# Mutating a minibinder against protease synthase and sporulation negative regulatory protein pai 1

Target, from Companilactobacillus: MVGVVMEDMKIHRCTIEDLKSLQEISRQTFAETFGPYNTDEHIKEYLERSYNDEVLGSELRESNSEFYFLMFDGKPVAYLKLNFGMNTLGYDAEEGNMELQRIYVLKEYYRHGFGKILFDKAVQEARDKKRTSICLGVWEHNDRALSFYTSMGFKKVSSHIFHMGDKPQTDYVLNMELN

Starting binder: EEEDEKMIKPLFELVKDLKEFKKKGGGEEEKEELFKFVRRLADRFHIFLVFFLDDDDDDDEFIEKIAKIRFEFFQLV

All structures and outcomes here are computed, and none has been tested by experiment.

## The binder's C-terminal end and second helix

Problem: The binder's last residue, V77, rests against the target's Y46. How does V to I at position 77 change binding?

Solution: It leaves predicted binding about as is. I77 also rests against Y46, so the extra carbon seems to add little. The starting binder remains the working design.

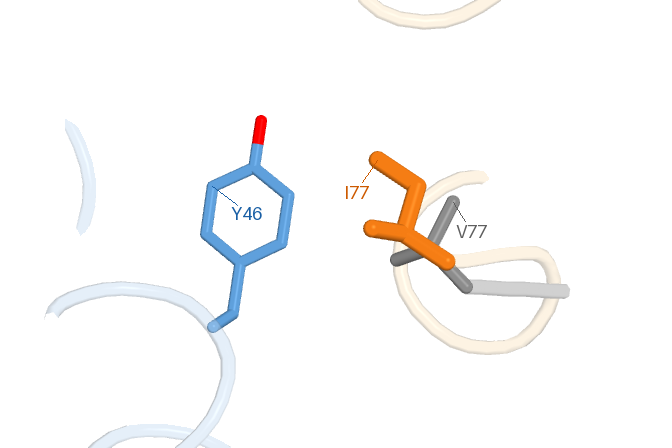
V to I at position 77 beside Y46, with the old side chain gray, the new one orange and target residues blue. The close-ups each come from a single predicted structure, whose polar contacts are dashed; the discussion ignores those that don't recur across predictions.

Problem: Q75, in the binder's third helix, only grazes the target's D40 and H42. Rate Q to G at position 75 as positive, negative or null for affinity.

Solution: Negative, by prediction, and the mutant is dropped. It has no reliable pose to interpret, though glycine may loosen the helix.

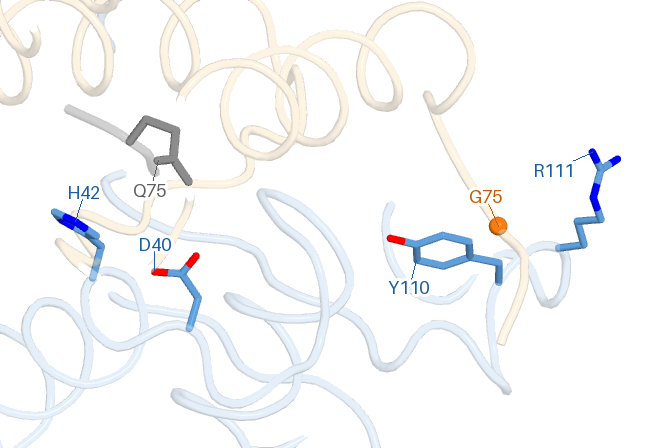
Q to G at position 75, laid onto the earlier pose, with target D40, H42, Y110 and R111.

Problem: F48, in the binder's second helix, lies against the target's R144 and A145. Is binding worse after F to V at position 48?

Solution: Yes, it is predicted to be worse, so F48 stays. The mutant cannot be placed with confidence. Valine may be too short to replace the ring, and it also suits helices less well.

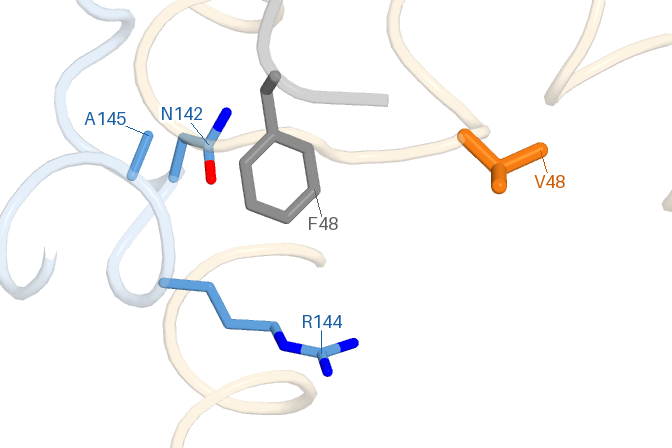
F to V at position 48, laid onto the earlier pose, with target N142, R144 and A145.

## Around the target's F34 and N38

Problem: F74, in the binder's third helix, touches the target's F30, F34, G35, I43 and Y46. What does F to Y at position 74 do to binding?

Solution: Predicted binding hardly changes, and the mutation is not kept. Y74 meets G35, P36 and I43 but leaves the target's aromatic rings, suggesting that those particular contacts are dispensable here.

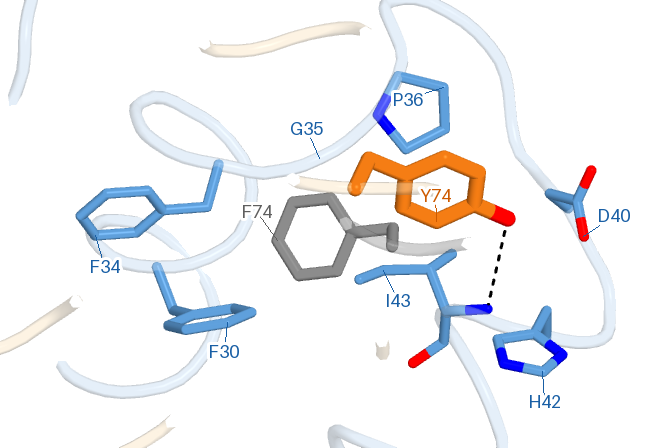
F to Y at position 74, with target F30, F34, G35, P36 and I43.

Problem: The binder's H46 lies against the target's T33 and Y104, hydrogen bonding to T33 and the V105 backbone. F74 sits as just described. Rate H to M at position 46 together with F to A at position 74.

Solution: Positive, by prediction, and this mutant becomes the working design. M46 gives up the hydrogen bonds and nestles against the target's T29, T33, F34 and Y104, while A74 retains only F34. Flexible, nonpolar methionine may suit these rings, but neither mutation is tested alone, so neither can take the credit.

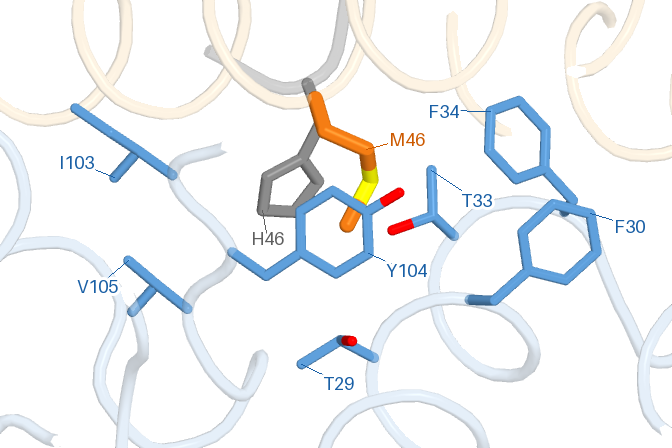
H to M at position 46, with target T29, T33, F34, Y104 and V105.

Problem: The binder's Q75 now hydrogen bonds to the target's N38, and V77 touches the target's H42 and Y46. Does Q to R at position 75 with V to Y at position 77 make a worse binder?

Solution: Yes, a far worse one by prediction, and both are discarded. No dependable pose emerges. Added bulk or charge could be responsible, but the two effects cannot be separated.

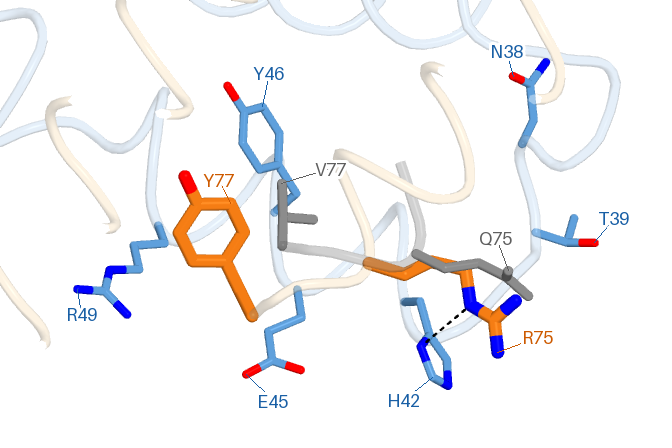
Q to R at position 75 and V to Y at position 77, with target N38, H42, E45, Y46 and R49.

## Beside the target's M164 and R144

Problem: L18, in the binder's first helix, leans on the target's M164. How does L to I at position 18 affect binding?

Solution: It boosts predicted binding and joins the working design. I18 still touches M164, and the binder's distant E3 gains contact with the target's D143. These contacts do not clearly explain the gain.

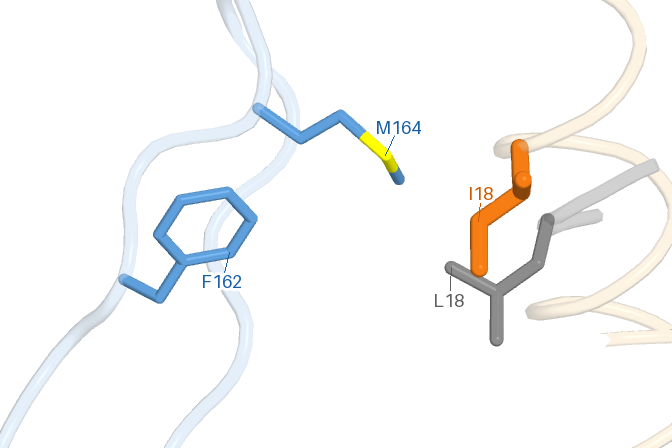
L to I at position 18, with target F162 and M164.

Problem: F62, in the binder's third helix, lies against the target's R144. Is F to L at position 62 positive, negative or null for affinity?

Solution: Negative, as modelled, so F62 stays. L62 scarcely reaches R144, and the binder's F51 loses the target's I103. A flat ring may cover arginine better than leucine does.

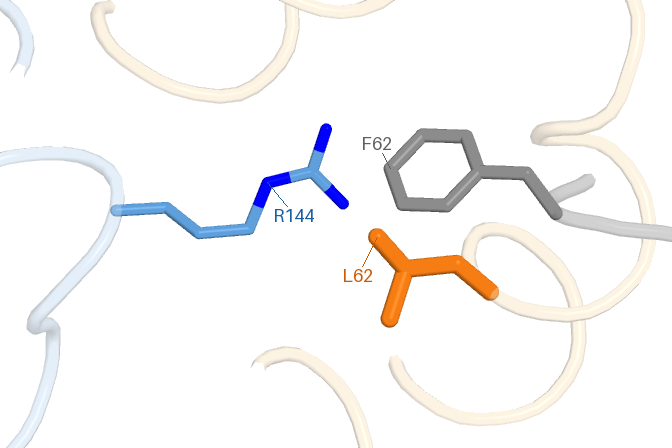
F to L at position 62 beside target R144, with the old binder laid onto the new pose.

## Along the binder's second helix

Problem: The binder's A42 only brushes the target's F30, F34 and Y46. Is binding worse after A to F at position 42?

Solution: No, it is predicted to be better, and F42 enters the working design. The new ring presses against those same aromatic residues, probably filling nonpolar space that alanine leaves empty.

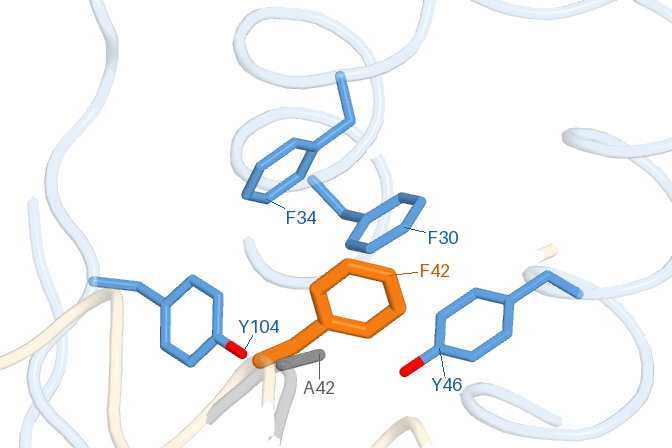
A to F at position 42, with target F30, F34, Y46 and Y104.

Problem: The binder's D43 forms a salt bridge with the target's R102 and a hydrogen bond with Y104. Describe how D to G at position 43 changes binding.

Solution: It erodes predicted binding severely and is rejected. G43 loses both bonds and just skims Y104, while the binder's nearby R39, M46 and I47 shed contacts. The carboxylate probably anchors this stretch, and glycine may also destabilize the helix.

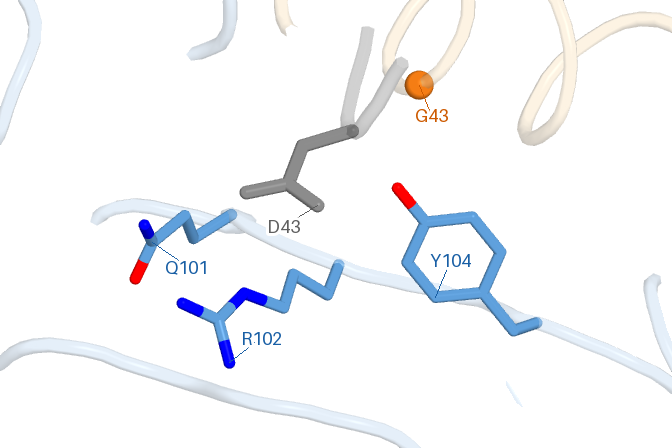
D to G at position 43, with target Q101, R102 and Y104.

Problem: The binder's L53 rests on the target's Y110. Rate L to M at position 53 for affinity.

Solution: Null, most likely, by prediction, so L53 stays. M53 keeps Y110 and adds a backbone hydrogen bond to the target's R111, while the binder's I47 and F48 lose contacts. Either nonpolar side chain appears adequate.

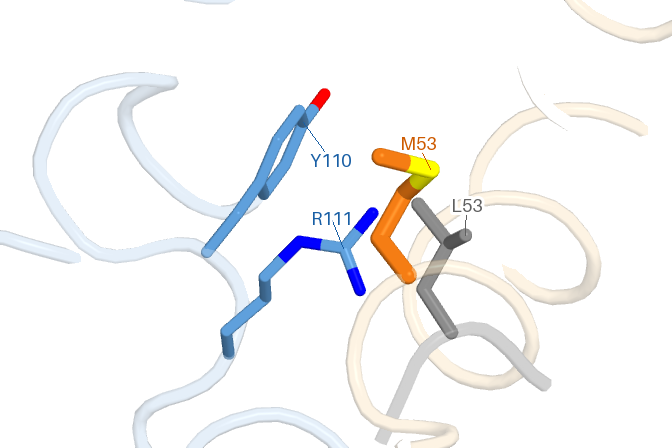
L to M at position 53, with target Y110 and R111.

## Across the binder's second and third helices

Problem: The binder's Q75 now hydrogen bonds to the backbone of the target's Y37. Does Q to K at position 75 make a worse binder?

Solution: Yes, the prediction is worse, and Q75 is retained. K75 trades that bond for contact with the target's H42, and the binder's R40 loses its salt bridge to the target's D171. Glutamine's neutral amide may fit this edge best, although its modelled partner varies.

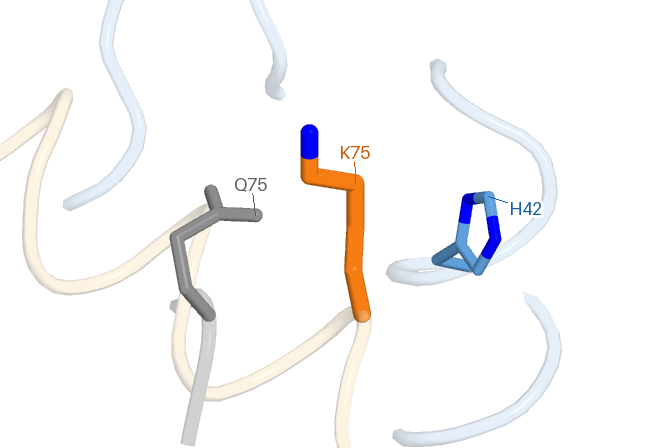
Q to K at position 75 beside target H42, with the old binder laid onto the new pose.

Problem: The binder's R44 touches the target's G137 and forms a salt bridge with D171, while F62 covers the target's R144. How does R to Q at position 44 with F to L at position 62 change binding?

Solution: It leaves predicted binding roughly as is, and neither mutation is kept. Q44 touches the target's G137 and V138 and hydrogen bonds to D171 and the W139 backbone. L62 again scarcely reaches R144. Q44 might offset the cost of L62, but it is never tested alone, and the working design has changed since the single mutant at 62.

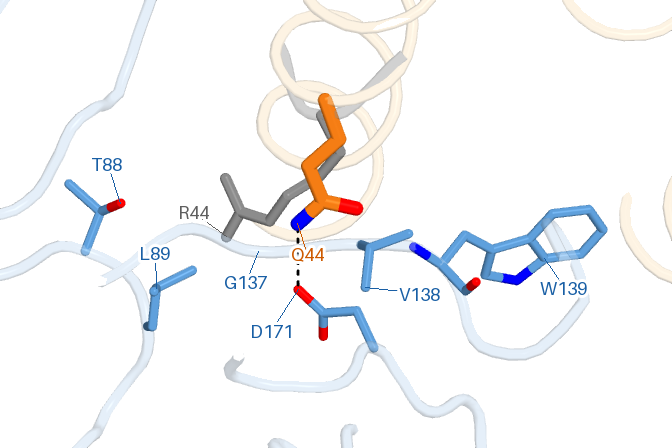
R to Q at position 44, with target G137, V138, W139 and D171.

Problem: The binder's A74 touches the target's F34 and Y37, and its backbone hydrogen bonds to N38. Is A to R at position 74 positive, negative or null for affinity?

Solution: Strongly negative, by prediction, so A74 stays. R74 retains only Y37, and the binder's R39 and F42 no longer lie flush against the target's Y46. Earlier designs accommodate large rings here, so charge may matter more than size.

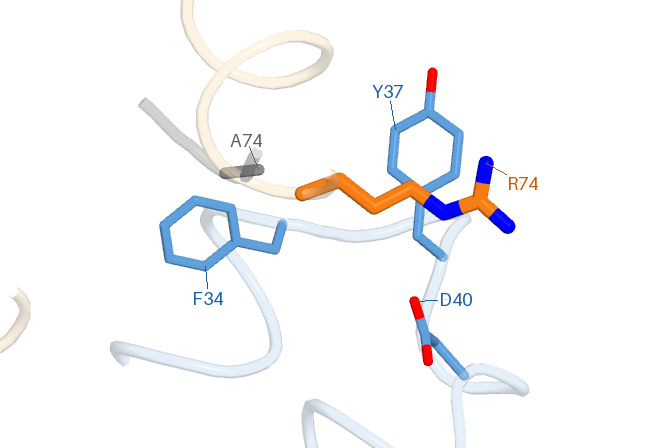
A to R at position 74, with target F34, Y37 and D40.

Problem: F51, in the binder's second helix, contacts the target's K116, F119, F148 and M152. Is binding worse after F to L at position 51?

Solution: No, it is predicted to be better, and the mutation is kept. L51 sits against the target's G115, F119 and F148. The binder's D55 now reaches F148, and its D59 forms a salt bridge with the target's R144. The smaller side chain may let this region settle more snugly.

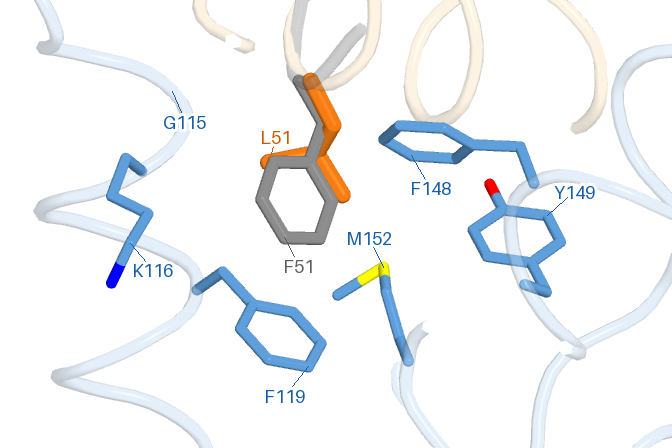
F to L at position 51, with target G115, K116, F119, F148 and M152.

## What the target wants

The best design carries I18, F42, M46, L51 and A74. It is predicted to bind far better than the starting binder, with a confidently modelled interface.

Final binder: EEEDEKMIKPLFELVKDIKEFKKKGGGEEEKEELFKFVRRLFDRFMIFLVLFLDDDDDDDEFIEKIAKIRFEFAQLV

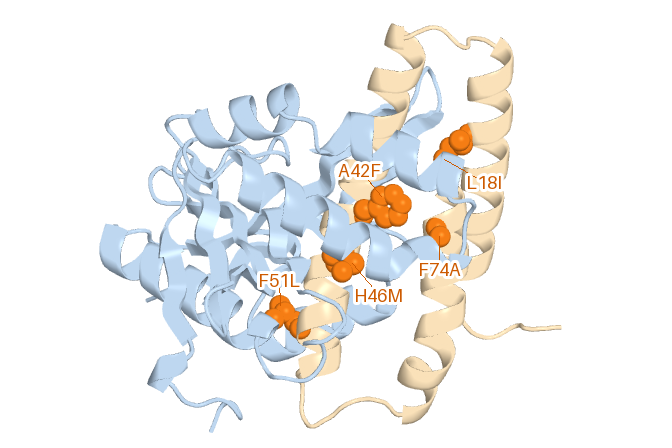
The final complex, with the target pale blue, the binder pale orange and side chains that differ from the start as orange spheres.

The binder's second helix carries most of the interface. The predictions favor an aromatic ring at binder position 42 against the target's F30, F34 and Y46, and aspartate at 43 facing the target's R102 and Y104. They favor phenylalanine at 48 and probably 62, both beside the target's R144, and leucine over phenylalanine at 51, against the target's F119 and F148.

Toward the edges, the predictions prefer isoleucine at binder position 18 and glutamine at 75. Methionine at 46 and alanine at 74 are supported only as a pair. Similar nonpolar residues are tolerated at 53 and 77.

The predictions argue against glycine at 43 or 75, valine at 48, arginine at 74, lysine at 75, and arginine at 75 combined with tyrosine at 77.